Researcher: The target is a DUF1798 family protein from Bacillales: MVNENSLLQMTELLLEYVEISDSRYKKAKELGEKGDFYNEVKPFADDVKSINDRWKEEAREWISIHKPRNLYSQQIESAAEHIEMVSIQAFFPETSRTRFINYVNSAVYVLKQLMILLSEEKKGT

The starting minibinder is: MSSEEVKEEIEQLKFDIKYLEEIIAELIRKYDKSKGNISDETLIKILRVLFEMLEEAKEELKEAEKQ

This is the structural model for those sequences.
Amino acid sequence: MVNENSLLQMTELLLEYVEISDSRYKKAKELGEKGDFYNEVKPFADDVKSINDRWKEEAREWISIHKPRNLYSQQIESAAEHIEMVSIQAFFPETSRTRFINYVNSAVYVLKQLMILLSEEKKGT
Amino acid sequence: MSSEEVKEEIEQLKFDIKYLEEIIAELIRKYDKSKGNISDETLIKILRVLFEMLEEAKEELKEAEKQ
């Protein structure tokens, strides 16, 4: 059984992590400063992973039960991959700006779409 | 792109490739030395992402050098 309040909270937290990643990338790119592996990159990647893996499974389960027209399990799978990638790539100025922005925008779209659907379900009761 | 902009792109890509190779090599050495005391799962994922970035930069370099 999917706890919709827990799923919404994880979705909001992942959106915050993606926004943090975007800000960190801008700093890395503008200053030419990579992240310190043990003090920044790994701890942040670990924090994101701990929520992202659970979010992916619970979001996929929620979709399998509710079958919304506008969001599919494959989009959840792709968003989870993009979230993981940006949480690491953000610390490296060598990351292509165009590819990074595309991953961020794709992840944000899916996260916001799920938040809308979860909010609509509550109102429909 | 101008001829000068292409040359600058090629030089930046070569620098990025060398830098990524050095980071990857350092992390692999640390992984070998840290056997048993560090979570390997996140390190492996970070290495995977860095290898993908390296391969992408190499493909971009090939494309830029065709010009």

Modeller: All structures and binding effects here are computed estimates, still to be confirmed by experiment.

Researcher: With the starting design as the reference, what do the binder mutations D16T, L20M and I46V do?

Modeller: Predicted affinity is essentially unchanged, so the reference stays. In helix 1, Thr16 loses aspartate's contact with target Glu94, while Met20 still meets it. In helix 2, Val46 keeps target Phe37 and Ile88 and trades Lys42 for Phe92. Similar hydrophobic side chains seem tolerated.

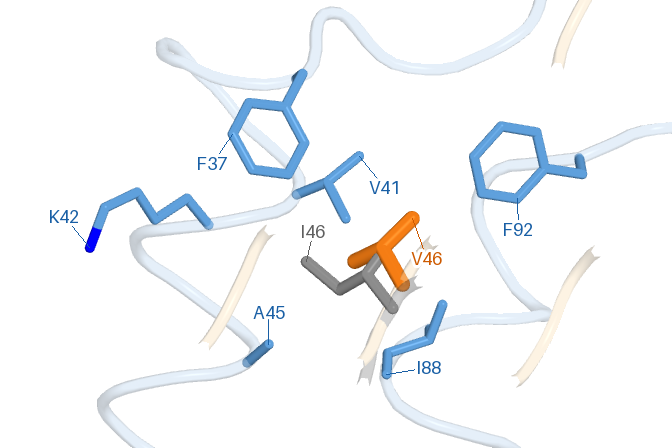
I46V near target Phe37, Ile88 and Phe92, with the old side chain gray, the new one orange and target residues blue. These views use one predicted model apiece and draw its polar contacts as dashes; the description keeps to bonds found in a majority of the models.

Researcher: What about I23Y with E41K?

Modeller: Predicted affinity rises, and this mutant becomes the reference. Tyr23 retains isoleucine's packing against target Lys34 and Phe92 and adds a hydrogen bond to the target's Gly35 backbone. Position 41 gives up its salt bridge to target Lys49, so tyrosine is the likelier contributor, though neither mutation is isolated.

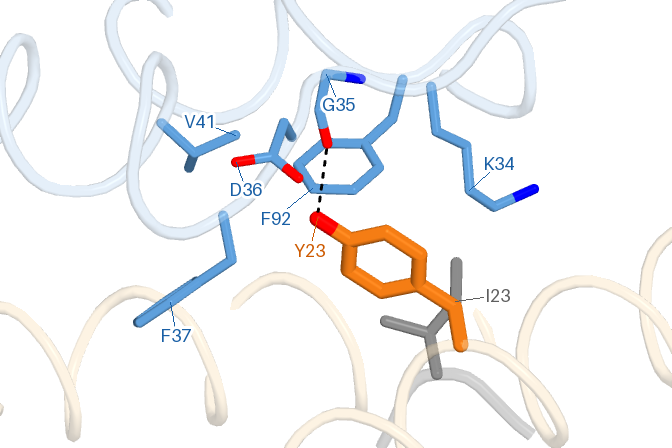
I23Y beside target Lys34, Gly35 and Phe92.

Researcher: And L20Y alone?

Modeller: It is predicted to destabilize the complex and is dropped. Leu20 lies against target Glu94, whereas the mutant has no reliable placement. The aromatic ring may be too bulky here.

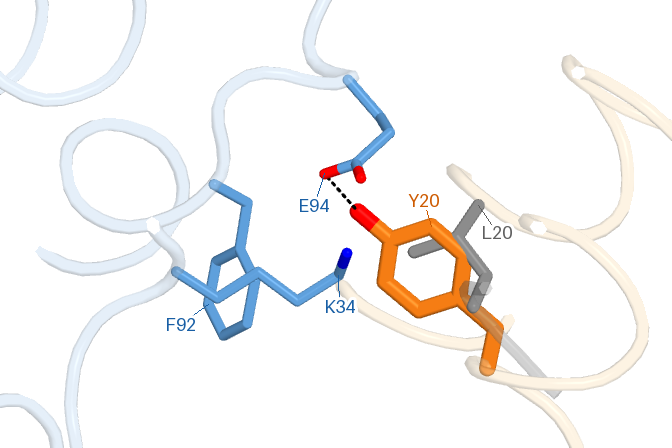
L20Y with target Lys34, Phe92 and Glu94.

Researcher: How do T42F, I46L and L50E fare in helix 2?

Modeller: Predicted affinity falls sharply, so the reference stands. Thr42 hydrogen-bonds to target Asp46, while Ile46 and Leu50 cover target Phe37, Val41, Ile88 and Phe92. The mutant's arrangement is uncertain, but losing that bond or putting a charge against a hydrophobic patch could be costly.

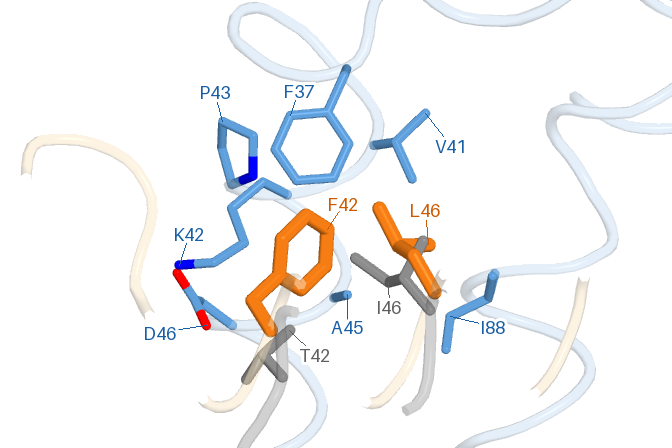
I46L and T42F laid onto the earlier design's pose, near target Phe37, Lys42, Asp46 and Ile88.

Researcher: What does L20I do?

Modeller: Predicted affinity holds level, and Leu20 stays. Isoleucine rests against target Glu94 just as leucine does. Taken with methionine and tyrosine, this suggests the position suits a medium-sized, nonaromatic side chain.

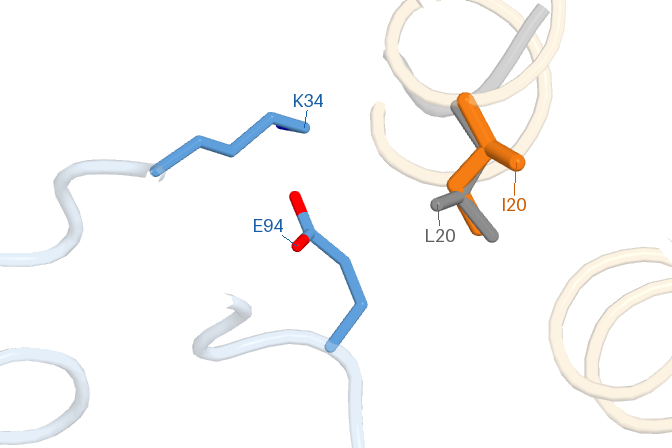
L20I beside target Lys34 and Glu94.

Researcher: And L27H with L50H?

Modeller: The pair is predicted to destabilize the complex severely and is discarded. Leu27 and Leu50 contact target Phe37 and Phe92, respectively; the histidines cannot be placed with confidence. Their polar rings probably suit that nonpolar surface less well.

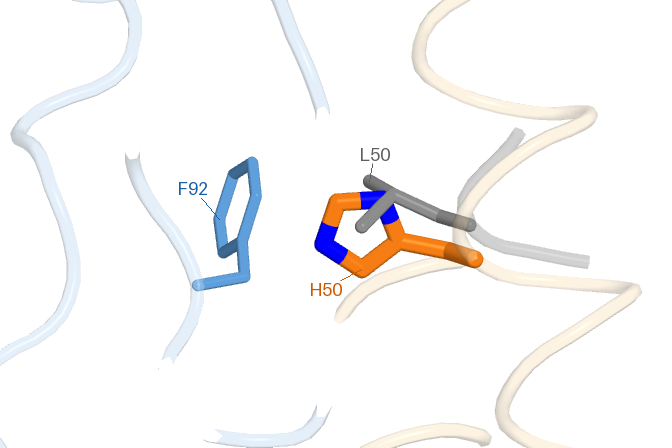
L50H next to target Phe92.

Researcher: What happens with N37G in the loop, plus T42A and E56Q?

Modeller: There is a large fall in predicted affinity, so none is kept. Asn37 has no steady target contact, but alanine cannot make Thr42's hydrogen bond to target Asp46, and glutamine cannot make Glu56's salt bridge to target Arg99. Without a dependable mutant structure, either loss, or a looser loop, is a possible cause.

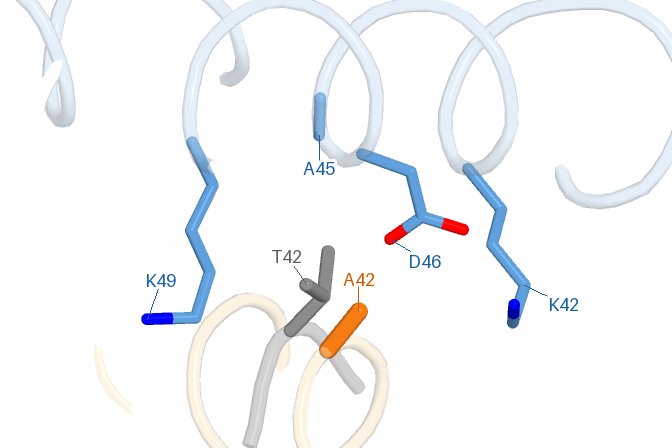
T42A among target Lys42, Ala45 and Asp46.

Researcher: How about K30L, V49M and M53I?

Modeller: Predicted stability is about the same, leaving the reference in place. Leu30 packs against target Tyr38, which lysine only grazes. Met49 reaches beyond target Ile88 to Glu84 and Met85, and Ile53 keeps target Glu94 and Thr95. Losses elsewhere, including binder Lys45's salt bridge to target Glu81, may offset the added packing.

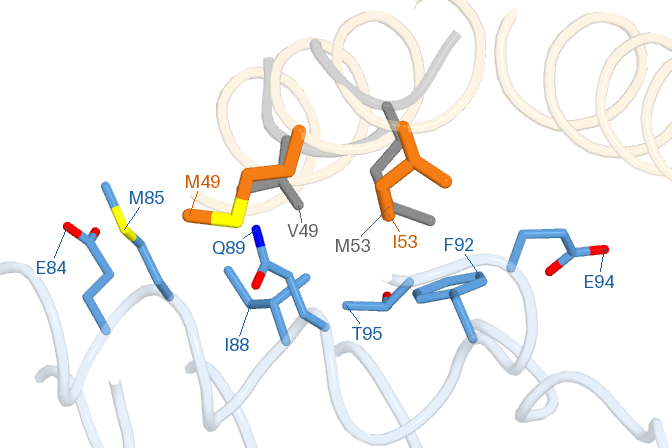
M53I and V49M with target Glu84, Met85, Ile88, Glu94 and Thr95.

Researcher: What follows from L20A, L27S and K45D?

Modeller: Predicted affinity falls, and the mutant is set aside. Its binding geometry is unresolved. Shortening the leucines probably sacrifices packing against target Glu94 and Phe37, while Asp45 would put a negative charge where lysine meets target Glu81 and Glu84.

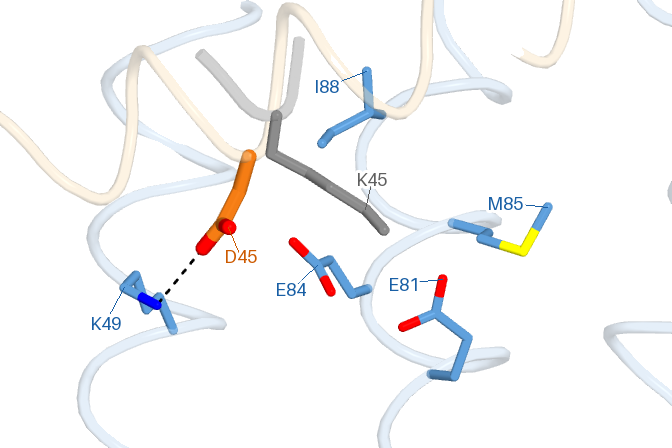
K45D near target Lys49, Glu81 and Glu84.

Researcher: And L43Y, E52Q and E55A, all in helix 2?

Modeller: They are predicted to stabilize the complex and join the reference. Tyr43 contacts target Phe37 as leucine does. Gln52 still only brushes target Met85, now also Tyr103, and position 55 has no lasting contact either way. These contacts do not explain the gain.

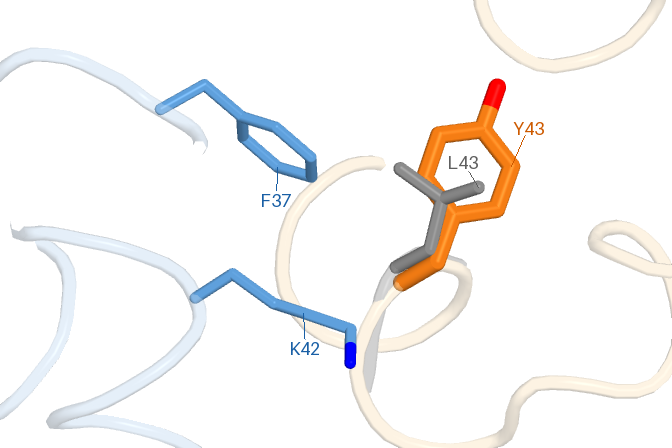
L43Y beside target Phe37 and Lys42.

Researcher: What about Y23F with T42K?

Modeller: Predicted affinity falls steeply, so both are rejected. The binder sits differently, with neither new residue steadily touching the target. Both mutations remove hydroxyls, and the hydrogen bonds to target Gly35 and Asp46 disappear along with the surrounding packing. Those interactions may help orient the binder.

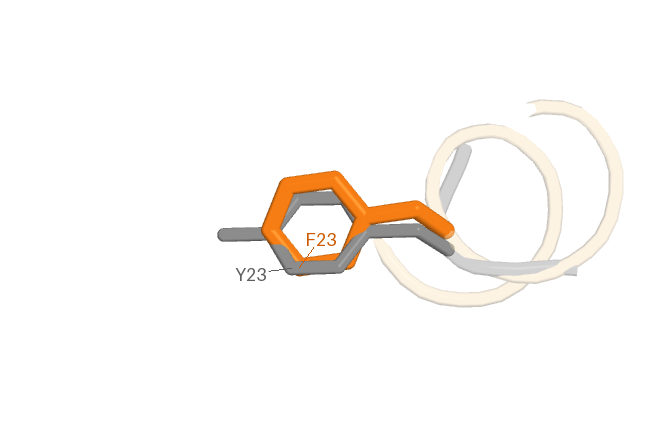
Y23F with the old binder laid onto the new pose and no target residue close enough to draw.

Researcher: What does E60D do alone?

Modeller: It raises predicted affinity and is carried forward. Both acids form a salt bridge with target Arg99, and binder Met53 loses contact with target Glu94, so the contacts offer no clear reason. Perhaps the shorter side chain gives up less freedom on pairing.

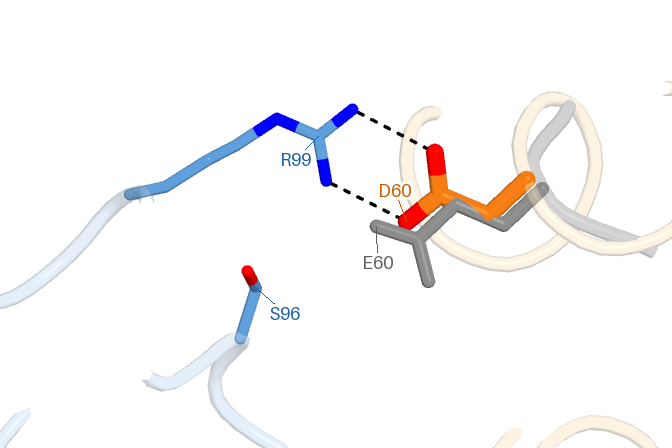
E60D near target Ser96 and Arg99.

Researcher: How do L27F, K30E and E56Q compare?

Modeller: They are predicted to destabilize the complex greatly, and the reference is retained. There, Leu27 meets target Phe37, Lys30 skims target Tyr38, and Glu56 lies against target Arg99. The mutant has no trustworthy pose, but crowding at 27 or lost charge at 56 could matter. Both mutants containing E56Q fare badly, though neither isolates it.

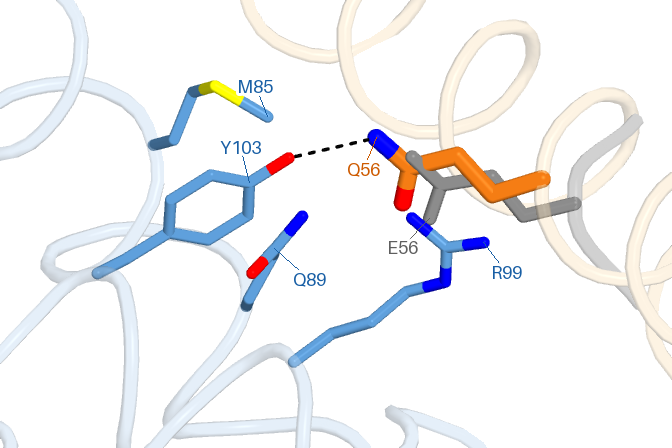
E56Q with target Gln89, Arg99 and Tyr103.

Researcher: And Y43L with E56D?

Modeller: Predicted affinity falls, so the pair is not adopted. Leu43 preserves contact with target Phe37, and Asp56 adds a salt bridge to target Arg99, while binder Lys45 loses its bridge to target Glu81. Tyrosine at 43 may contribute more than its contacts reveal.

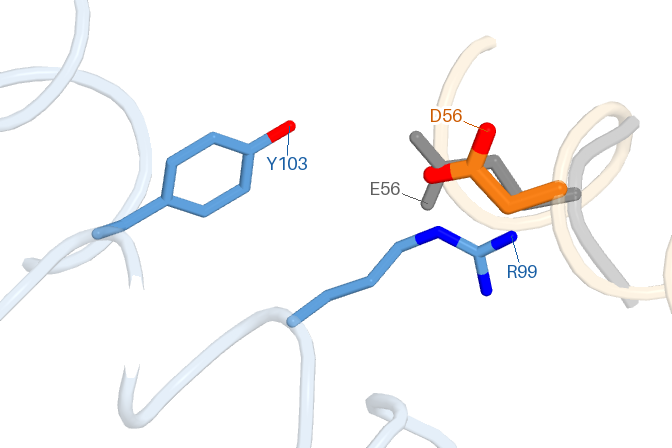
E56D beside target Arg99 and Tyr103.

Researcher: What comes of F15K and K45A?

Modeller: This mutant is predicted to stabilize the complex and becomes the reference. Neither residue at 15 steadily contacts the target. Ala45 loses lysine's salt bridges to target Glu81 and Glu84 but still touches Glu84, which now pairs with binder Arg48. That may compensate, although the source of the gain is unclear.

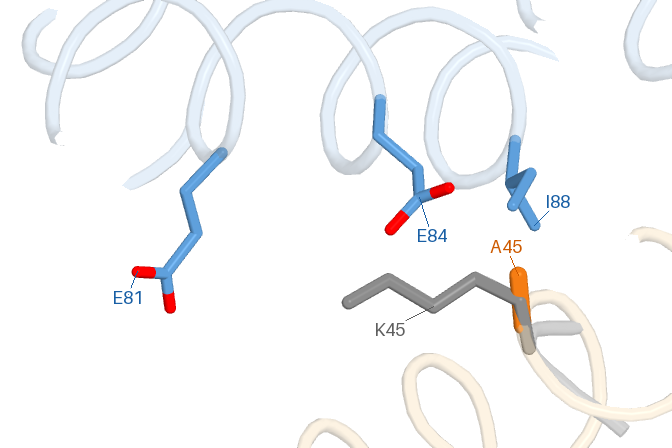
K45A near target Glu81, Glu84 and Ile88.

Researcher: What about Y19N, K30I and E56D?

Modeller: Predicted affinity rises, and all three are kept. Asn19 gives up tyrosine's contact with target Lys34 but hydrogen-bonds to target Glu94, as binder Tyr23 now does. Ile30 replaces lysine's glancing contact with packing against target Phe37 and Tyr38. Asp56 gains a salt bridge to target Arg99, but it also appears in a losing mutant, so no single mutation earns the credit.

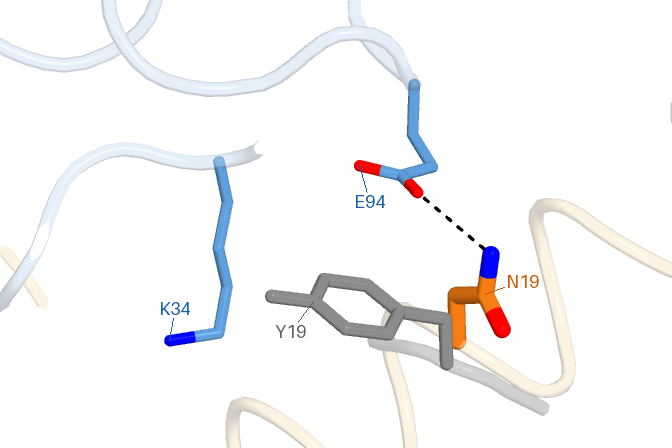
Y19N beside target Lys34 and Glu94.

Researcher: Which design is best overall?

Modeller: This reference, whose predicted affinity is far above the starting design's and whose interface is confidently modelled: MSSEEVKEEIEQLKKDIKNLEEYIAELIRIYDKSKGNISDKTYIAILRVLFQMLADAKEDLKEAEKQ

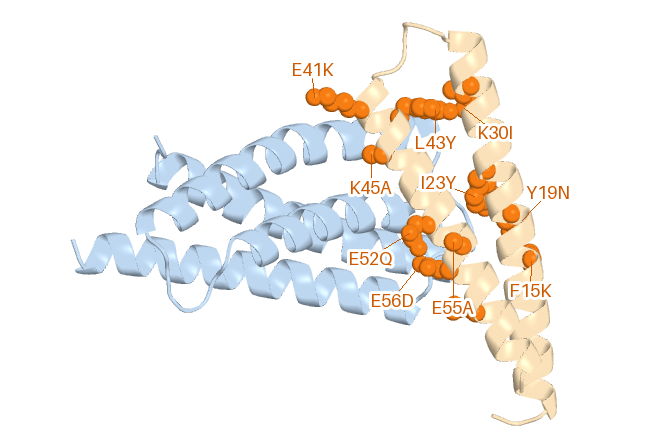
The whole final complex, with the target pale blue, the binder pale orange and side chains that differ from the start as orange spheres.

Researcher: What does this target want from a binder?

Modeller: The predictions favor a hydrophobic center, with binder Leu27, Ile30, Ile46, Val49, Leu50 and Met53 covering target Phe37, Tyr38, Ile88 and Phe92. Around it they favor hydrogen-bond donors: binder Thr42 for target Asp46, and binder Asn19 and Tyr23 for target Glu94. Short acids at binder positions 56 and 60 pair with target Arg99, and binder Arg48 pairs with target Glu84. Binder position 20 suits a medium-sized hydrophobic residue, and Tyr43 seems worth keeping, whereas salt bridges from 41 and 45 appear dispensable.

The clearest thing to avoid in the binder is tyrosine at 20. The predictions also disfavor replacing Thr42 or Leu27, putting polar residues at 50, and neutralizing 56, though those warnings all come from combined mutations.